Researcher: The target is the RNA-binding protein Hfq, from the Terrabacteria group: MSRMGINIQETFLNLCRREQTRCIVYLVNGVQLRGVITGFDNFTILLEDENRQQIVYKHAVTTVQPMRRLPDVFTSDEEGAAPRSAEPLETALERE

The starting antibody Fv, with its heavy (HC) and light (LC) chains each numbered sequentially, is: VH: EVQLVESGGGLVQPKGSLKLSCAASGFTSSLFWKNWVRQAPGKGLEWVARIDNALDNYVTYYADSVKDRFTISRDDSQSMLYLQMNNLKTEDTAMYYCVRNYFIYWGQGTSVTVSS VL: DIQMTQSPASLSASVGETVTITCRASGNIKSYLAWFQQKQGKSPQLLVYNSNILEDGVPSRFSGSGSGTQYSLKINSLQPEDFGSYYCQHDYGIPYTFGGGTKLEIK

Structure prediction before any mutation:
Amino acid sequence: MSRMGINIQETFLNLCRREQTRCIVYLVNGVQLRGVITGFDNFTILLEDENRQQIVYKHAVTTVQPMRRLPDVFTSDEEGAAPRSAEPLETALERE
Amino acid sequence: EVQLVESGGGLVQPKGSLKLSCAASGFTSSLFWKNWVRQAPGKGLEWVARIDNALDNYVTYYADSVKDRFTISRDDSQSMLYLQMNNLKTEDTAMYYCVRNYFIYWGQGTSVTVSS
Amino acid sequence: DIQMTQSPASLSASVGETVTITCRASGNIKSYLAWFQQKQGKSPQLLVYNSNILEDGVPSRFSGSGSGTQYSLKINSLQPEDFGSYYCQHDYGIPYTFGGGTKLEIK
Repeated sequence: MSRMGINIQETFLNLCRREQTRCIVYLVNGVQLRGVITGFDNFTILLEDENRQQIVYKHAVTTVQPMRRLPDVFTSDEEGAAPRSAEPLETALERE
Repeated sequence: EVQLVESGGGLVQPKGSLKLSCAASGFTSSLFWKNWVRQAPGKGLEWVARIDNALDNYVTYYADSVKDRFTISRDDSQSMLYLQMNNLKTEDTAMYYCVRNYFIYWGQGTSVTVSS
Repeated sequence: DIQMTQSPASLSASVGETVTITCRASGNIKSYLAWFQQKQGKSPQLLVYNSNILEDGVPSRFSGSGSGTQYSLKINSLQPEDFGSYYCQHDYGIPYTFGGGTKLEIK
């Protein structure tokens, strides 16, 4: 339906899932859940922390805080592509 | 408890082949991307390869030093990661580690020696 | 590819001393820098990620700093369990390259 626009929530959660960085998920009741986001859909986030899996319902979430800096993909549509090249951008552009 | 256990290392002649395995347990292995990292005797660490999960279409990535000779693969039904190593060189002699996502969980390693 | 130059290659120090290990990247890695400890005969263990964030369970005497191309790991008040090898690594992009390592030995 809204695939022509940027869905910030979906894009951000997909970055977290793809990077598999550890996150802190803050709930409306003040509880903090830690883990790796391994999947999500419209209503839920799948969170895995060491020996525990759990579903977190999005309506109970206030904040998702990745513990690593995420790549900025809001200026690029390379979702699903290979991870960033390690070469500096200036050098990569000069090779086109 | 997250566990990664490598096996399949050994002594092999140059230009030979060897297949390494990594058994994963203690986490939902099929949902995580994984790596191989190696360490030559008395030397530093070198990232070798990565494979994504099914949601990211099992895309593979290789260091230039092993590209076209090594193939990373996985069997999610058995929670296994593999490294097929072909056309081996003495420079491939190393301890090979199975590593989950951003390098927090490492196996104990399996030793590969490429020597005549 | 971005290369990591780590120094010193070896370092001798006494328990209770403070040491600093440095890493220089050949290009800007935007703080996508990790530090690992490896004890003899063991696998590496993550100490610091994102240049300055301690992994859970790592003592606060460890600290990372830096940005751009220059990064440091500082170990305050060395303990006997801190001796071993240390590696930096960037995870800015593939390939994920490591520094050459620093062997920290007891004096």

All structures and binding effects here are computed predictions, not experimental measurements.

What consequence does HC Y102L have for binding?

Modeller: Binding is predicted to become stronger, so the mutation is kept. In CDR-H3, the tyrosine hydrogen-bonds to target E19 and packs against E19 and R68. Leucine gives up E19 but sits against T21 and R68, while HC Y105 gains a hydrogen bond to target E50. A few packing contacts elsewhere disappear, but the smaller side chain may let the loop settle more comfortably.

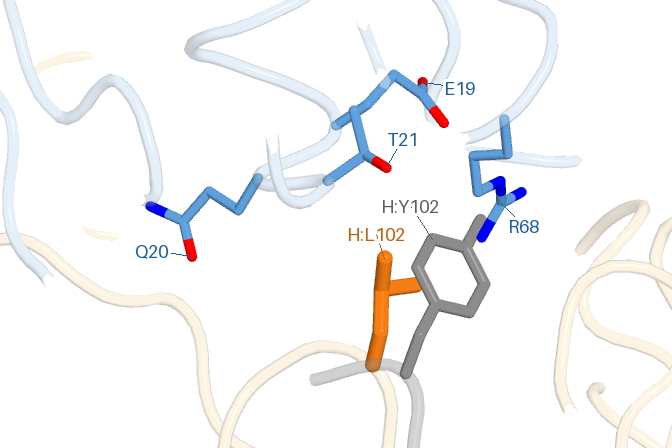
HC Y102L beside target E19, Q20, T21 and R68, with the old side chain gray, the new one orange and target residues blue. Here and below, any dashes link polar atoms that lie close in one sampled model; some don't hold up in repeat predictions, and the text doesn't count them.

Researcher: Would LC D91Y improve on that design?

Modeller: Probably not; it looks far worse in the prediction. This CDR-L3 aspartate forms a salt bridge with target R68. Tyrosine removes the charge and adds bulk, and no reliable binding pose emerges.

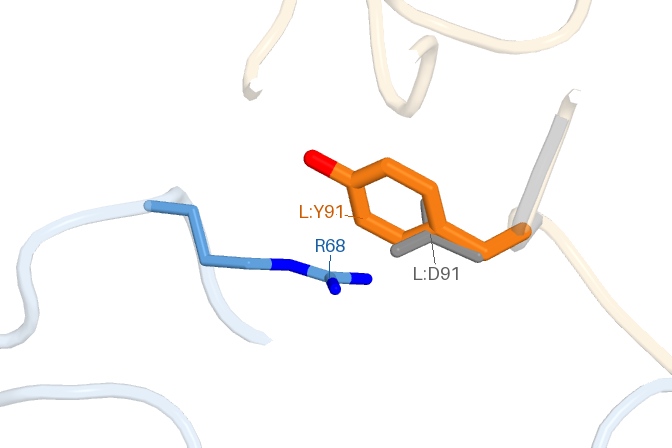
LC D91Y near target R68, with the variant overlaid on the earlier design's pose.

Researcher: Judge HC L31R: does binding drop?

Modeller: Yes, it is predicted to drop sharply. The CDR-H1 leucine rests against target T38, and its backbone hydrogen-bonds to Q20. With arginine, the antibody's placement becomes uncertain. A long, charged side chain probably suits this packing site poorly.

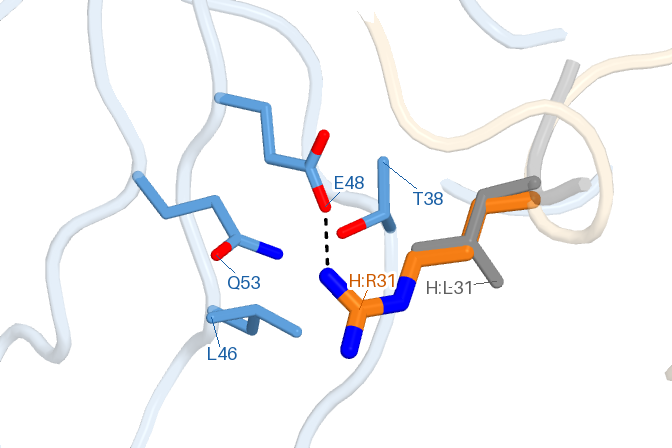
HC L31R with target T38, L46, E48 and Q53.

Researcher: Is HC L102F an upgrade?

Modeller: No, a predicted downgrade, so leucine stays. The pose shifts, and phenylalanine trades target T21 for E19 while still touching R68, much like the original tyrosine. Both rings fare worse than leucine, suggesting that this spot prefers a smaller aliphatic group.

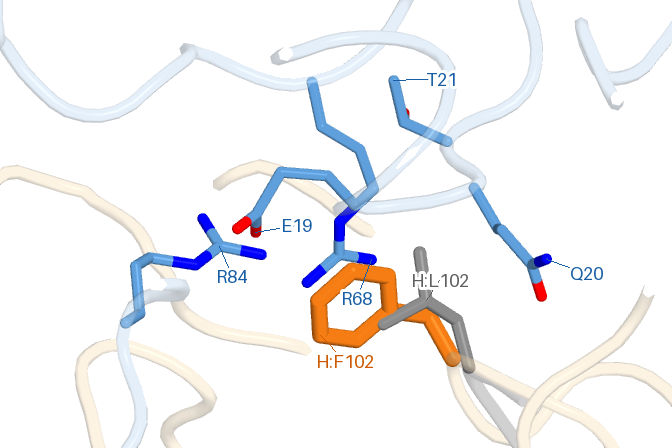
HC L102F with target E19, Q20, T21, R68 and R84.

Researcher: Does HC Y105I make the association less stable?

Modeller: Yes, the modelled association becomes far less stable. This CDR-H3 tyrosine both packs against target E50 and hydrogen-bonds to it. Isoleucine has neither the flat ring nor the hydroxyl, so either loss could explain why no convincing pose is found.

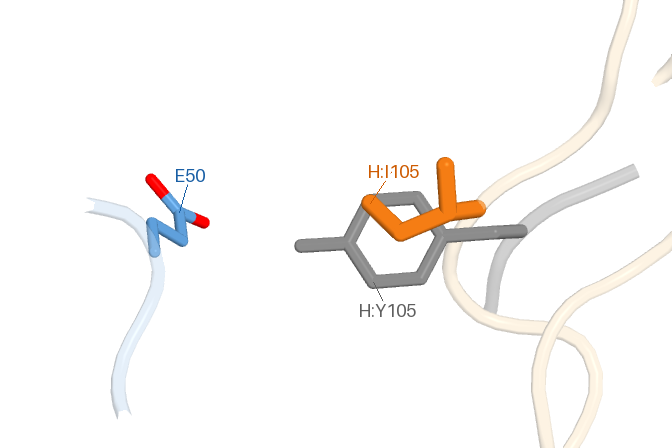
HC Y105I beside target E50.

Researcher: Would LC G93Q hurt the antibody's grip?

Modeller: No, predicted binding holds steady, and the glycine is retained. It only grazes target A82 and R84 from CDR-L3, and glutamine only grazes R84. The added side chain seems to find little to do.

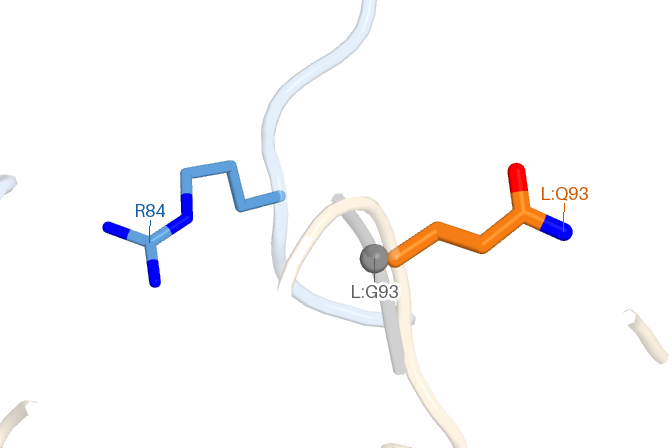
LC G93Q near target R84, with the old binder overlaid on the new pose.

Researcher: What does HC D52N do to binding?

Modeller: Predicted binding becomes much weaker, with no dependable pose. This CDR-H2 aspartate has no lasting contact with the target, so contacts don't explain the result. Its charge might support the loop's shape or complement the target's arginines from a distance.

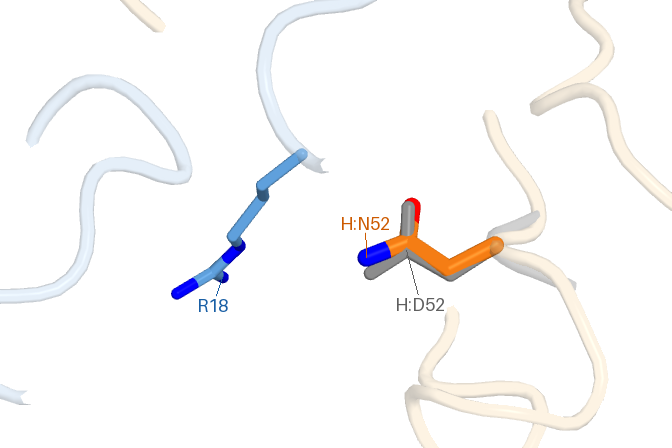
HC D52N and target R18, with the variant overlaid on the earlier design's pose.

Researcher: Would HC D56N make the antibody better?

Modeller: Probably not; the modelled result is far worse. Also in CDR-H2, this aspartate makes a salt bridge with target R17 and lies against R18. Asparagine is similar in size but neutral, and the complex no longer has a clear pose. That points to charge as the important feature.

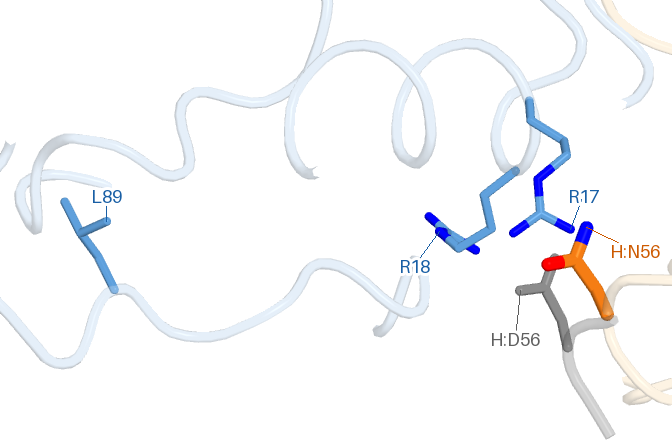
HC D56N with target R17, R18 and L89.

Researcher: Take LC D91W: does binding fall?

Modeller: Yes, it falls steeply in the prediction, which gives no trustworthy pose. Like tyrosine, tryptophan cannot replace the salt bridge to target R68. Both are large and neutral, so these designs don't separate lost charge from crowding.

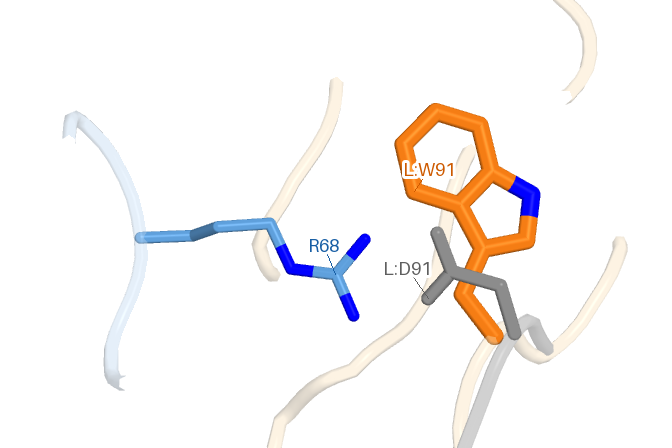
LC D91W near target R68, with the variant overlaid on the earlier design's pose.

Researcher: Is HC T28H an upgrade?

Modeller: No, a large predicted downgrade. This CDR-H1 threonine hydrogen-bonds to target E48 and Q53, and its backbone also bonds to E48. Histidine leaves the pose unresolved, perhaps because its ring cannot reproduce the short reach of the hydroxyl.

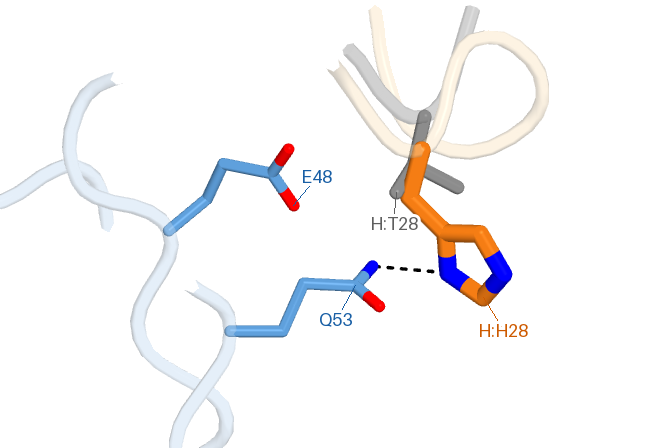
HC T28H beside target E48 and Q53.

Researcher: Does LC Y96R destabilize the complex?

Modeller: Yes, the complex is predicted to be less stable. The CDR-L3 tyrosine just brushes target P83, and arginine makes no consistent contact. HC I104 picks up target R22, but HC N101 loses its packing on target Q20, as does LC Y32 on target R68. The tyrosine may help hold neighbouring loops in place.

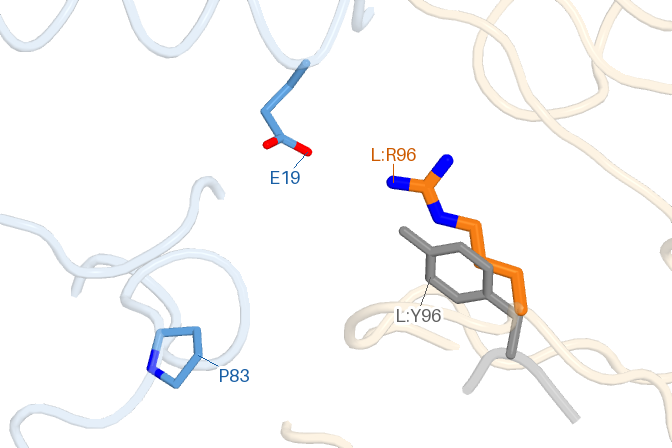
LC Y96R with target E19 and P83.

Researcher: Would HC T28K hurt the grip?

Modeller: Yes, it is expected to weaken binding greatly. Lysine could in principle pair with target E48, yet no credible pose appears. Together with histidine, it suggests that threonine's compact hydrogen bonding to E48 and Q53 matters more than an opposite charge.

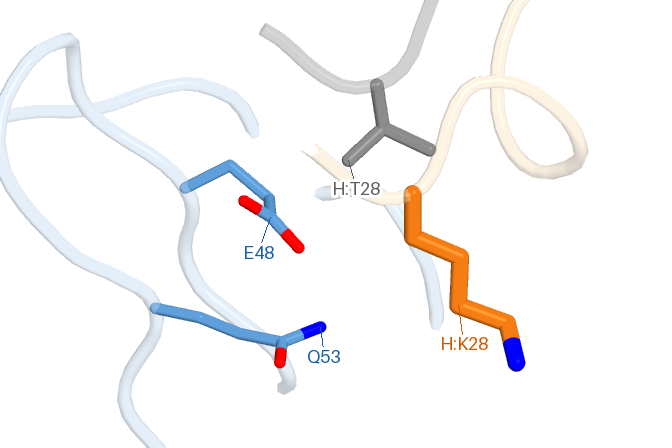
HC T28K beside target E48 and Q53.

Researcher: What consequence does HC N53T have?

Modeller: Computed binding becomes stronger, and the mutation joins HC Y102L in the best design so far. Both residues make only glancing contact from CDR-H2 with target R17 and Q20. HC F32 even loses its packing on target Q20, and LC Y32 its packing on target R69, so the contacts don't account for the gain.

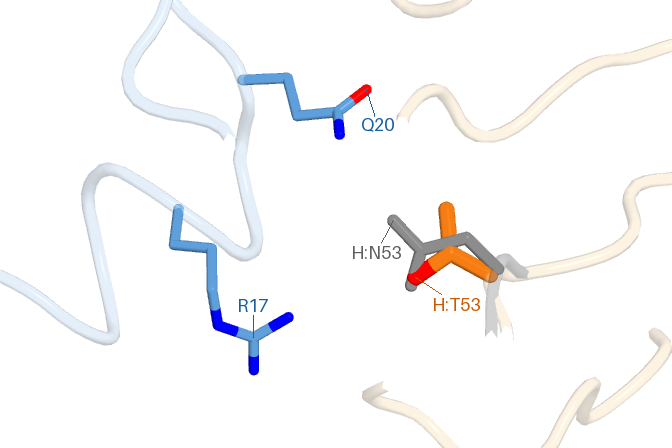
HC N53T near target R17 and Q20, with the old binder overlaid on the new pose.

Researcher: Would HC T53S make it better?

Modeller: Probably not; the prediction looks worse. Serine loses even the faint contact with target R17 and Q20, although HC F32 regains Q20. Since threonine beats both serine and asparagine, its branched shape may fill a small space or steady the loop.

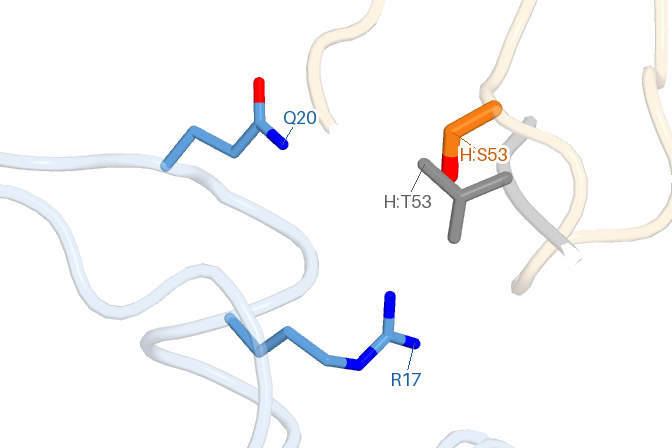
HC T53S near target R17 and Q20.

Researcher: Judge HC L31T: does binding drop?

Modeller: Yes, predicted binding drops. Threonine keeps the backbone bond to target Q20 and the packing on T38, and adds a hydrogen bond to E48, but the pose shifts. An extra bond need not be a gain: with arginine also faring worse, leucine's hydrophobic shape seems the better fit.

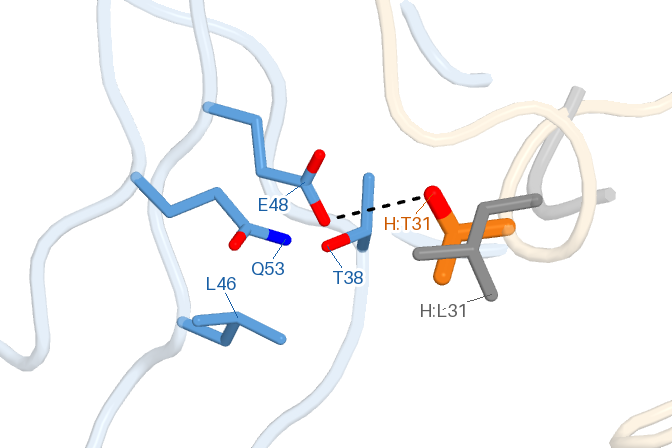
HC L31T with target T38, L46, E48 and Q53.

Researcher: Is HC Y105F an upgrade?

Modeller: No, more of a predicted sidegrade, so tyrosine stays. Phenylalanine loses the hydrogen bond to target E50 but packs against that residue. Given how poorly isoleucine does, the ring appears to matter more than the hydroxyl.

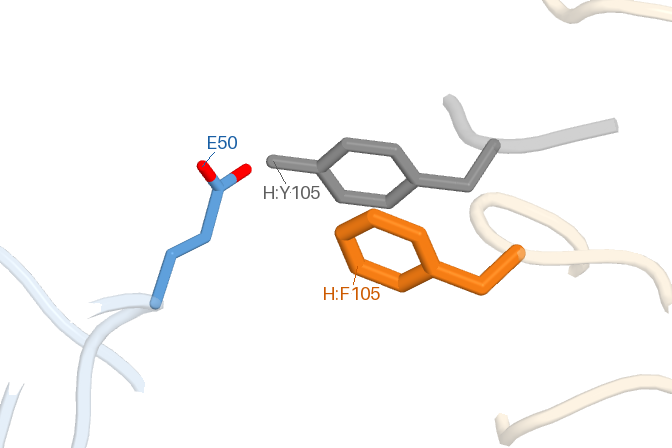
HC Y105F beside target E50.

Researcher: Does HC N57S make the association less stable?

Modeller: No, modelled stability is about the same, and the mutation is not kept. Neither residue has a persistent target contact at this CDR-H2 position. HC Y61 and LC I94 gain packing on target P83, without evident benefit.

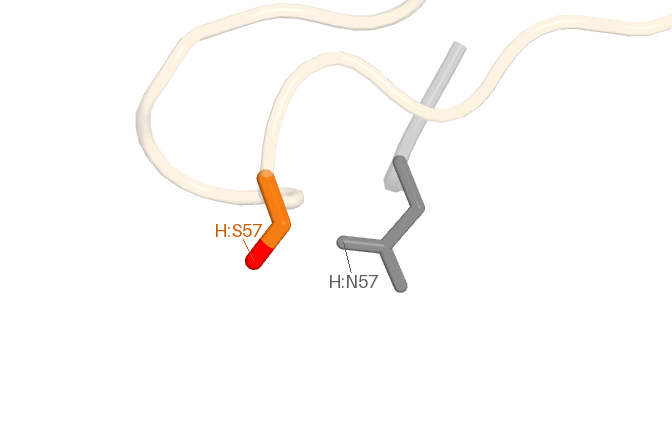
HC N57S, with no target residue close enough to be drawn.

Researcher: Would HC N101S hurt the antibody's grip?

Modeller: No, it is predicted to improve it, and the mutation is kept. The CDR-H3 asparagine packs against target Q20 and hydrogen-bonds to its backbone, whereas serine bonds to Q20 without that packing. HC F32 now packs on Q20, LC Y32 bonds to the backbone of target L70, and LC I94 meets target P83. The shorter side chain may let its neighbours close in.

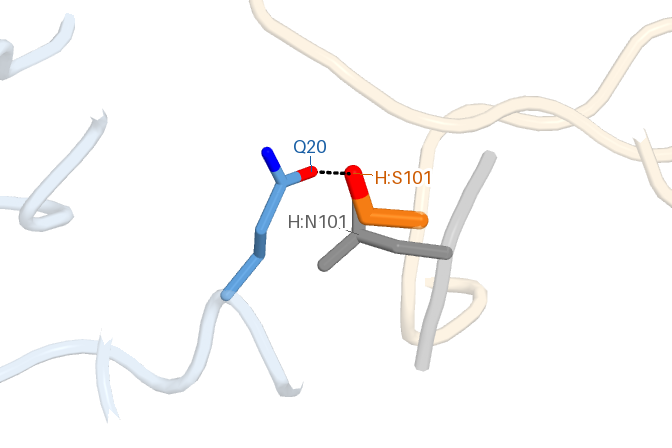
HC N101S beside target Q20.

Researcher: Which design is best overall?

Modeller: HC N53T+N101S+Y102L, which is predicted to bind far better than the start, with a confidently modelled interface: VH: EVQLVESGGGLVQPKGSLKLSCAASGFTSSLFWKNWVRQAPGKGLEWVARIDTALDNYVTYYADSVKDRFTISRDDSQSMLYLQMNNLKTEDTAMYYCVRSLFIYWGQGTSVTVSS VL: DIQMTQSPASLSASVGETVTITCRASGNIKSYLAWFQQKQGKSPQLLVYNSNILEDGVPSRFSGSGSGTQYSLKINSLQPEDFGSYYCQHDYGIPYTFGGGTKLEIK

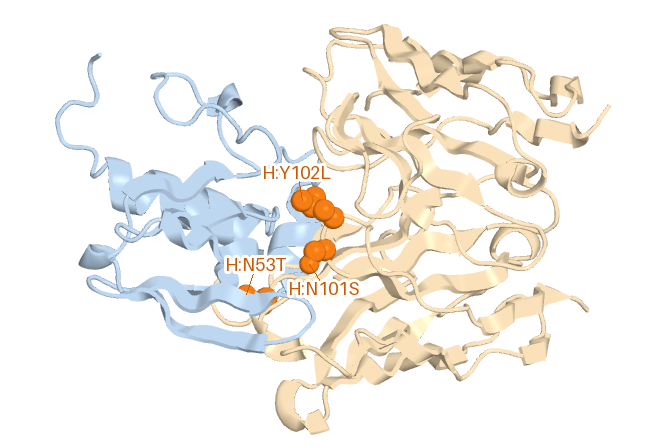
The final complex, with the target pale blue, the binder pale orange and side chains that differ from the start as orange spheres.

Researcher: What does this target want from a binder?

Modeller: The predictions favor acidic partners for its arginines: HC D56 for target R17, LC D91 for target R68 and, though never varied, LC E55 for target R22. Around target Q20 and T21, they favor a small hydrogen-bonding serine at HC 101 and leucine at HC 102, beside the unchanged HC F32 and W33. They also favor HC T28 against target E48 and Q53, HC L31 against target T38, and an aromatic ring at HC 105 against target E50. HC D52, HC T53 and LC Y96 are preferred despite little direct contact.

The predictions argue against neutralizing those aspartates, putting a ring at HC 102, enlarging HC T28, or placing long positive side chains at HC 28, HC 31 or LC 96.